Mutations in an antibody Fv against a carboxymuconolactone decarboxylase family protein

The starting design was an antibody Fv seated on a mostly helical face of a carboxymuconolactone decarboxylase family protein from Domibacillus. All structures and binding effects described here were computed, not measured.

Target: MAPDFRRWIIEAYGEIYGRPHLDKKEQALIVILSLVTQGAHTQLATHIKRGMNAGLTKEQVAECIIQCLPYNSFPRVQQALTILKEIIEE

Starting design: VH: QVQLVQSGSEVKKPGASVTVSCKASGYTSDLYFVHWVRQAPGQGLEWIGWIFRLNGLTNYGQKFEDRVSMTRETSISTAYMELRSLRSDDTAVYYCLTIEDTEDEYIDYWGQGTLVTVSS VL: DIQMTQSPSTLSASVGDRVTITCRASQTVGEYVAWYQQKPGKAPNILIYKASNLANGVPARFSGGGSGTEFTLTISGLQPDDFATYYCQQVYTDRLTFGQGTKVEIK

Computed backbone of the complex, before any changes:
Amino acid sequence: MAPDFRRWIIEAYGEIYGRPHLDKKEQALIVILSLVTQGAHTQLATHIKRGMNAGLTKEQVAECIIQCLPYNSFPRVQQALTILKEIIEE
Amino acid sequence: QVQLVQSGSEVKKPGASVTVSCKASGYTSDLYFVHWVRQAPGQGLEWIGWIFRLNGLTNYGQKFEDRVSMTRETSISTAYMELRSLRSDDTAVYYCLTIEDTEDEYIDYWGQGTLVTVSS
Amino acid sequence: DIQMTQSPSTLSASVGDRVTITCRASQTVGEYVAWYQQKPGKAPNILIYKASNLANGVPARFSGGGSGTEFTLTISGLQPDDFATYYCQQVYTDRLTFGQGTKVEIK
């Protein structure tokens, strides 16, 4: 059940978000990490905003993106940081 | 527009240390890497490492890990690279470099370079 | 770290020539190669990003190609301003690595 994060394709997955052991901020970080890895820029922007509304700081989102470096190409990380910058400057 | 301005040239003796500064202007956030690259006279470009401006995380080239330290000052947009235990083959122009990468553009910004001369 | 190997190291050419510089990566870097021009006493200037995209303000006589491990920079109709040293760089990893450079000299 918990390994189904890659099946995240619909906003209506409230059952998955309601699972125990991870809080809303932890779940948001997992979603952000997954979208960075996929290069899904539009969805990444949406879920960064949701994560920050749930209490993630700029620093926490940036750390999440940086943690992708060992497993992702540098352009994935650079472009994700640009998206975060654009959101902060809104 | 982004500009990178480095500290002035330095003359050092073998065994000393040098610190080069890189002040970035025109950035509206701290969400960028400052890379350091050097070029010995008549030679190619050699990557030294980076520092992430926001949190100070660093990643160094294997050749430099034991001798380099990178820091930044959070209150001003300045990054620093210290190279210790200097040898004559550390004589080079040292550049700082930042990259802006979007889906549609790739823009690099280079400092003007800092000549470090290591001689007896 | 990903090794970038350029050839040739030096190239003699005349104005009007077509020249090609090759860069090989030790492992796949996708399309994430940049090309730079450097003149004596100056920092490098980007020419090409993402293997084939011309950077802003770069003349159309410059072109890039390749993917994976093999990349080229081509100058069609060499001009006096093009006698310089050229570097490829992989930007696929955060540990940026450069080719050793190719000096293009007047014949």

Residues are numbered sequentially along each chain, not by an antibody scheme. Aromatic side chains from the heavy-chain loops covered target I66, L69, F74 and L81, while the light-chain loops met target S73, F74 and P75. Hydrogen bonds and salt bridges bordered this patch. Each mutant was made from, and compared with, the best design so far, called the incumbent.

1. The first mutant combined heavy-chain T28->S with light-chain D94->E. The threonine had hydrogen-bonded to target E89, and the aspartate had rested against target L69 and F74. Predicted affinity fell. Both replacements kept those partners, so the contacts did not explain the decline.

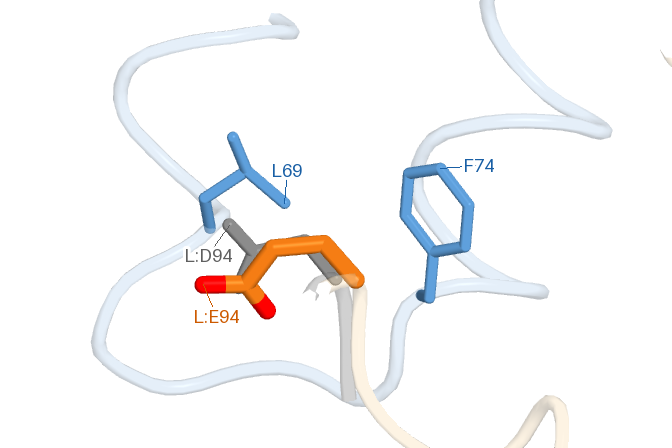
Light-chain D94->E beside target L69 and F74, with the old side chain gray, the new one orange and target residues blue. These views use one predicted model apiece and draw its polar contacts as dashes; the text follows the consensus of the predictions, so the two can differ.

2. Heavy-chain F33->Q replaced a ring lying against target I66, F74 and L81. Light-chain Y92->H changed a residue that touched target S73 and shared a backbone hydrogen bond with target F74. The mutant was predicted to bind far worse and could not be placed reliably. A polar amide probably suited the hydrophobic patch poorly, although the histidine may have contributed.

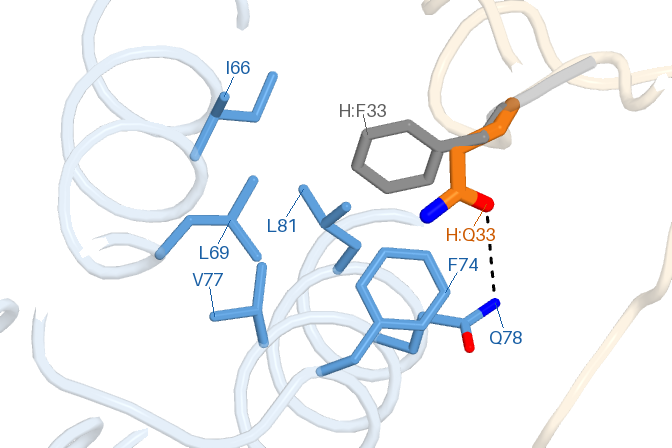
Heavy-chain F33->Q among target I66, L69, F74 and L81.

3. Heavy-chain L31->Q and N55->D altered a leucine contacting target L84 and K85 and an asparagine hydrogen-bonded to target E63. Predicted affinity fell sharply, and the binding mode became uncertain. Lost nonpolar contact and repulsion between the new aspartate and target E63 were both plausible causes.

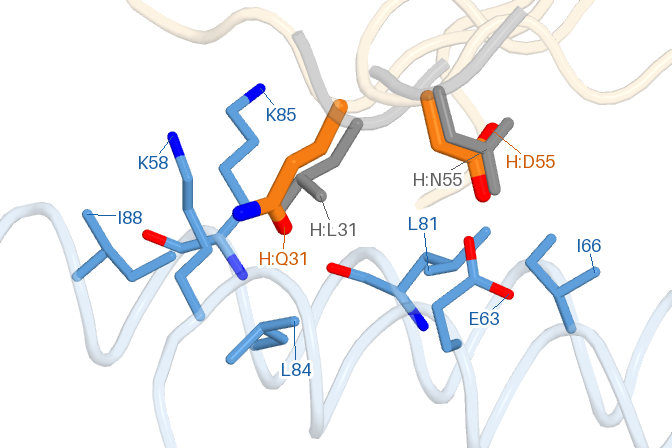
Heavy-chain L31->Q and N55->D, overlaid on the incumbent's pose, near target E63, L84 and K85.

4. Heavy-chain L31->Y changed the same leucine, while heavy-chain E100->W removed a salt bridge to target K85. Together they were predicted to be very harmful. No dependable complex emerged, but two bulky rings may have crowded that lysine while depriving it of its countercharge.

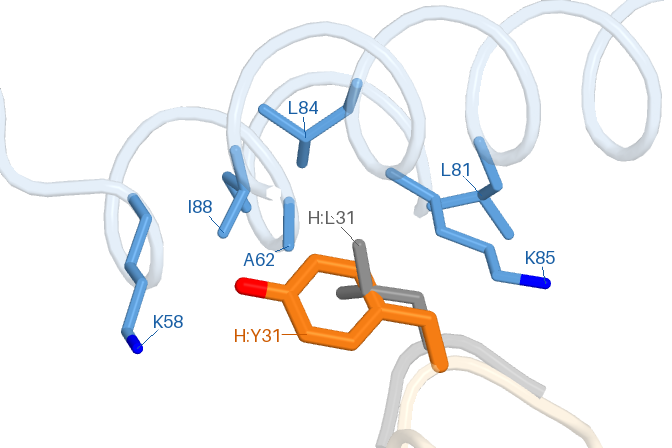
Heavy-chain L31->Y near target L81, L84, K85 and I88.

5. Heavy-chain F33->N, on the hydrophobic patch, was paired with heavy-chain E103->Y, at a residue that grazed target H41. This mutant was predicted to bind much worse. Its placement was unresolved, and loss of the phenylalanine ring was again a likely, though not isolated, cause.

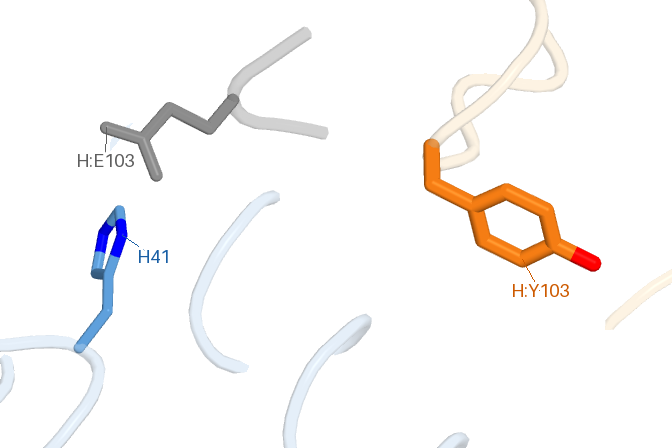
Heavy-chain E103->Y, overlaid on the incumbent's pose, near target H41.

6. Heavy-chain F33->Q returned with light-chain Y92->D, both at residues contacting target F74. Predicted affinity dropped steeply, leaving no trustworthy structure to inspect. Replacing both rings with polar groups probably removed too much nonpolar surface.

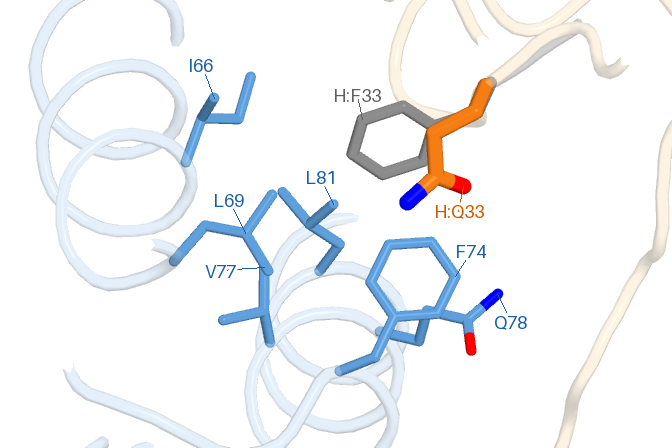
Heavy-chain F33->Q facing target I66, F74, V77 and L81.

7. Heavy-chain F33->G deleted the side chain over the patch, and light-chain T93->S trimmed one that only brushed target F74. The pair was predicted to be very harmful, and the Fv had no well-defined position. Since the light-chain change was mild, the missing ring was the likelier cause.

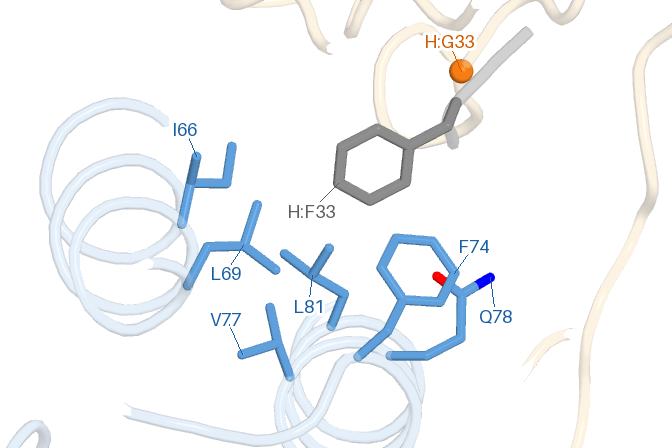
Heavy-chain F33->G among target I66, L69, F74 and L81.

8. Light-chain G30->E added a side chain where there was no stable target contact, and light-chain D94->S shortened the residue against target L69 and F74. Predicted affinity rose, and this mutant became the incumbent. The glutamate made no lasting contact, the serine retained only target F74, and heavy-chain W50 now reached that ring too. A small adjustment around target F74 may have helped, but neither mutation was tested alone.

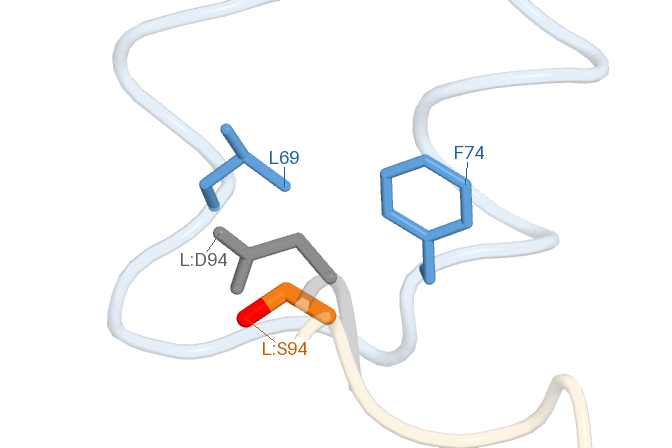
Light-chain D94->S beside target L69 and F74.

9. Heavy-chain W50->M and T102->N replaced an indole against target L69 and F74 and a threonine against target T82. The mutant was predicted to bind worse. Methionine kept only target F74, asparagine had no steady partner, and heavy-chain D101 lost its contact with target Q78. These losses apparently outweighed a new contact between heavy-chain L57 and target I66.

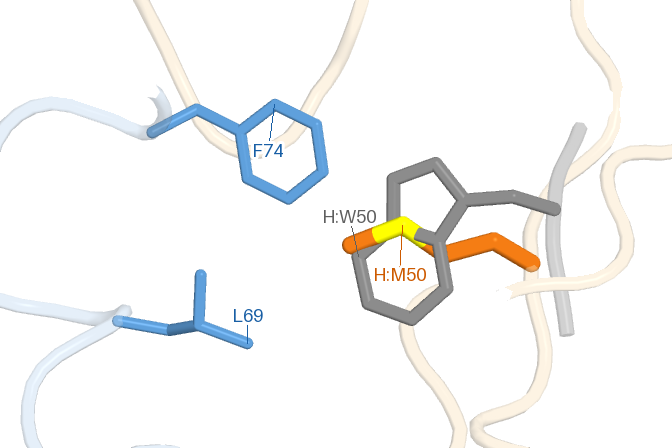
Heavy-chain W50->M beside target L69 and F74.

10. Heavy-chain L54->P changed a residue resting on target E59, and light-chain V91->D changed one skimming target F74 and P75. The combination was predicted to be harmful. Proline lost the leucine's contact, while aspartate stayed at the margin. That loss, a constrained loop or a charge beside nonpolar residues could each have been responsible.

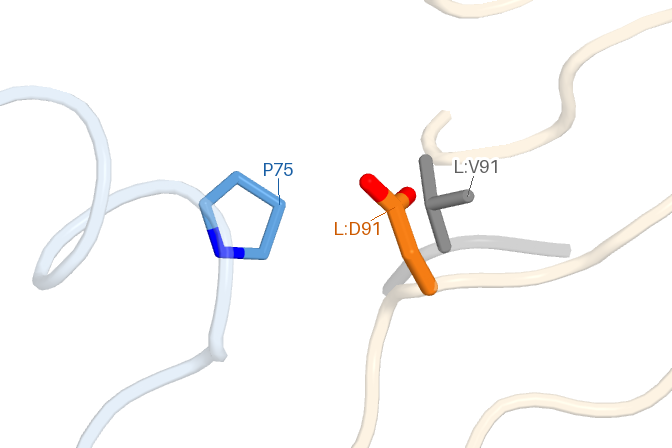
Light-chain V91->D near target P75.

11. Heavy-chain T102->S removed a methyl group beside target T82, and heavy-chain E105->F changed a residue with no consistent target contact. This mutant was predicted to bind better, and both mutations were kept. Serine lightly touched target Q79 and T82, while phenylalanine remained unengaged. Heavy-chain D101 gained a hydrogen bond to target Q78 and heavy-chain E103 settled against target H41, suggesting an indirect benefit through loop positioning.

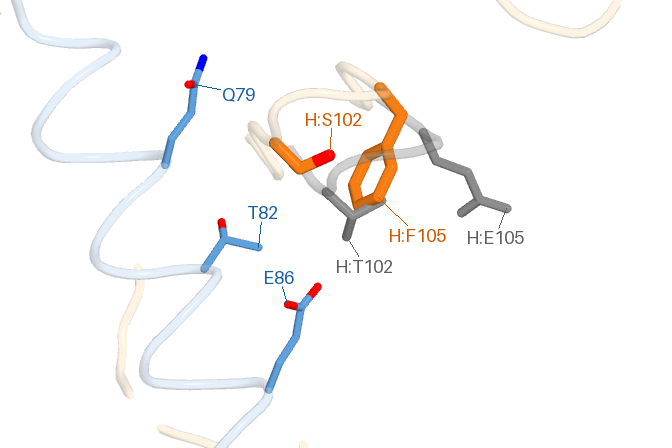
Heavy-chain T102->S and E105->F with target Q79, T82 and E86.

12. Light-chain E30->L and V91->T changed, respectively, a residue without a steady partner and one at the fringe of target F74 and P75. Predicted affinity was about unchanged, so the incumbent stayed. The contacts were also unchanged, consistent with peripheral positions accepting these side chains.

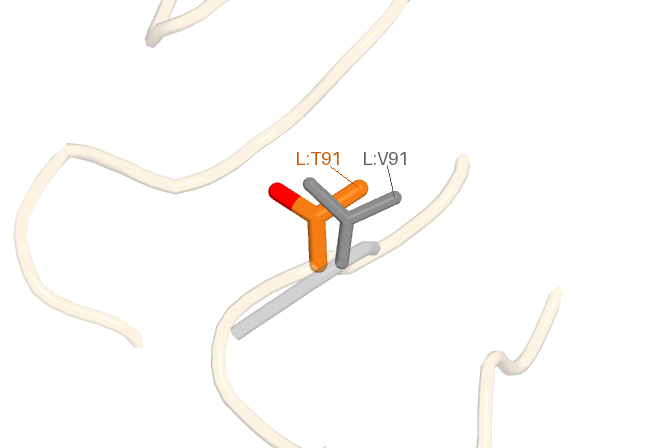
Light-chain V91->T, with no target residue close enough to draw.

13. Heavy-chain L31->K and W50->V replaced the leucine against target L84 and K85 and the tryptophan against target L69. A large fall in predicted affinity followed, with no reliable binding geometry. The new lysine may have repelled target K85, and valine was probably too small to fill the indole's space.

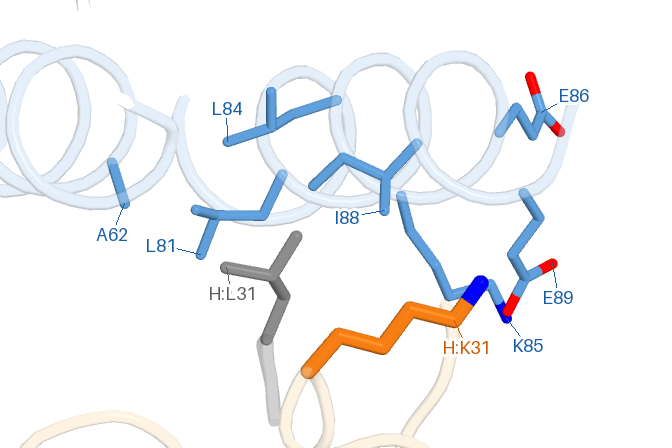
Heavy-chain L31->K, overlaid on the incumbent's pose, near target L84, K85 and I88.

14. Heavy-chain T28->R and S102->Y enlarged the hydrogen-bond partner of target E89 and the serine near target Q79 and T82. The mutant was predicted to bind worse. Arginine formed a salt bridge with target E89, and tyrosine lay against target T82 and hydrogen-bonded to target K85. However, heavy-chain D101 lost its hydrogen bond to target Q78, so the added contacts may have come at the expense of the loop's fit.

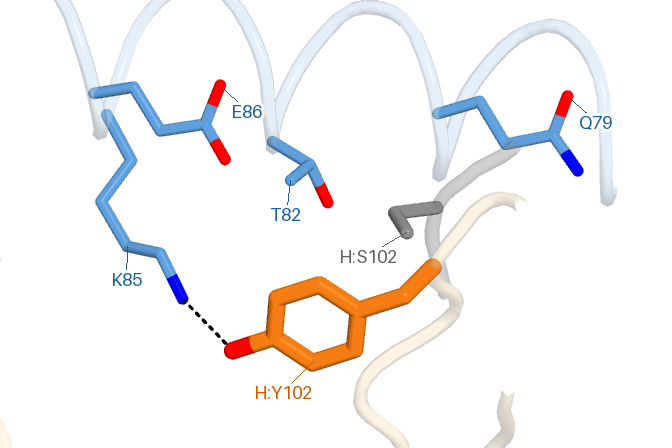
Heavy-chain S102->Y among target Q79, T82, K85 and E86.

15. Light-chain Y32->F and S94->G pared down residues contacting target P75 and F74, respectively. They were predicted to be harmless but brought no clear gain and were not kept. Phenylalanine preserved its contact, suggesting a dispensable hydroxyl, while glycine scarcely reached target F74 and heavy-chain H35 lost it. A backbone hydrogen bond between heavy-chain I99 and target Q78 replaced the bond from heavy-chain D101, perhaps in compensation.

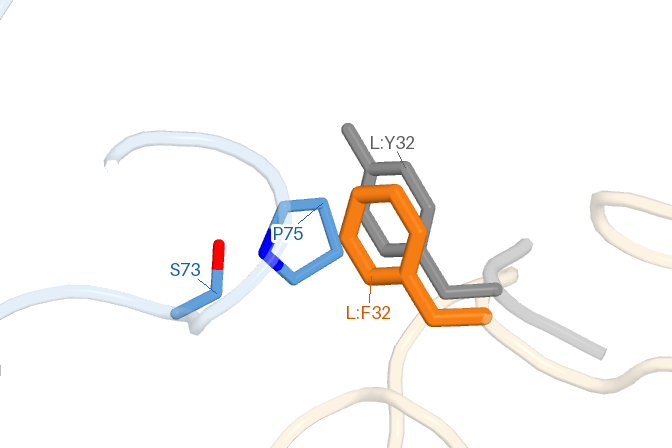
Light-chain Y32->F beside target S73 and P75.

16. Heavy-chain D101->E lengthened a residue hydrogen-bonded to target Q78, Q79 and, through the backbone, T82. Heavy-chain D108->A removed a charge with no stable target contact. The pair was predicted to be helpful and was carried forward. Glutamate kept those bonds and also reached target P75, heavy-chain I99 came against target Q78, and alanine stayed unengaged. The longer reach plausibly helped, although an indirect effect of the alanine could not be excluded.

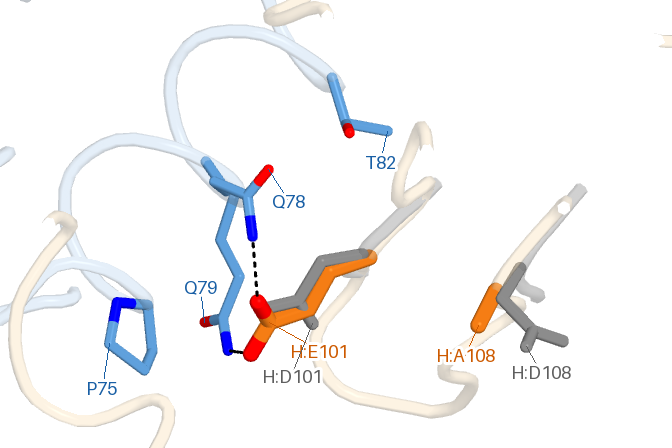
Heavy-chain D101->E and D108->A with target P75, Q78, Q79 and T82.

17. Heavy-chain L57->V shortened a residue grazing target I66, and light-chain S94->D restored the original aspartate at a position touching target F74. Predicted affinity held roughly level, and the incumbent remained. Valine had no steady contact, while aspartate touched both target L69 and F74. Serine therefore seemed inessential in this background, unless the two effects cancelled.

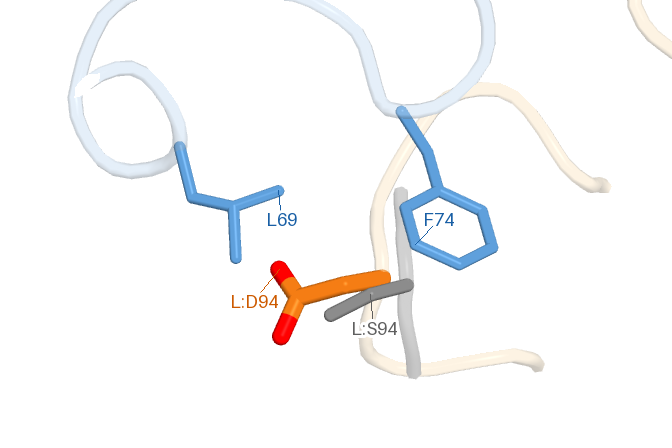
Light-chain S94->D beside target L69 and F74.

The best design was mutant 16, which had a confidently modelled interface and was predicted to bind far better than the start. It carried heavy-chain D101->E, T102->S, E105->F and D108->A, with light-chain G30->E and D94->S.

Final design: VH: QVQLVQSGSEVKKPGASVTVSCKASGYTSDLYFVHWVRQAPGQGLEWIGWIFRLNGLTNYGQKFEDRVSMTRETSISTAYMELRSLRSDDTAVYYCLTIEESEDFYIAYWGQGTLVTVSS VL: DIQMTQSPSTLSASVGDRVTITCRASQTVEEYVAWYQQKPGKAPNILIYKASNLANGVPARFSGGGSGTEFTLTISGLQPDDFATYYCQQVYTSRLTFGQGTKVEIK

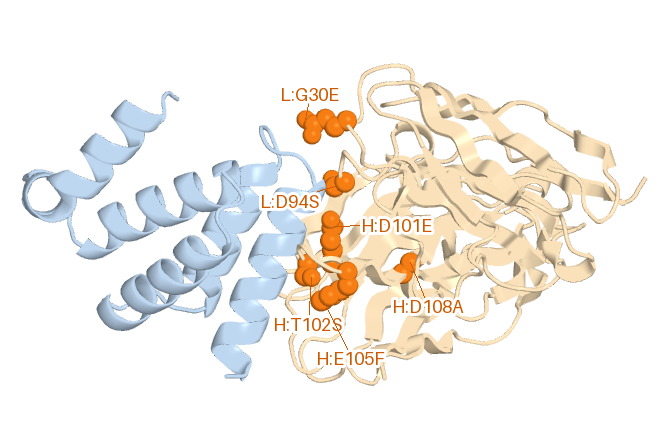
The whole final complex, with the target pale blue, the binder pale orange and side chains that differ from the start as orange spheres.

Overall, the predictions favored aromatic cover for target I66, L69, F74 and L81, supplied by heavy-chain F33, H35, W50 and F52. Nonpolar heavy-chain L31 and L54 flanked it, and light-chain Y32, Y92 and L96 held target S73 to P75. The favored rim was polar: acidic heavy-chain D30 and E100 faced target K58 and K85, and heavy-chain T28, N55 and E103 hydrogen-bonded to target E89, E63 and H41. At target Q78 and Q79, the preferred arrangement was heavy-chain E101 with a small serine beside it.

The predictions most consistently disfavored mutants replacing heavy-chain F33 with a polar residue or glycine, heavy-chain L31 with a polar, charged or aromatic residue, or heavy-chain W50 with something smaller. Adding bulk at the rim did not raise predicted affinity, even when it made new bonds. Because all mutations came in pairs, these single-position preferences remain inferences.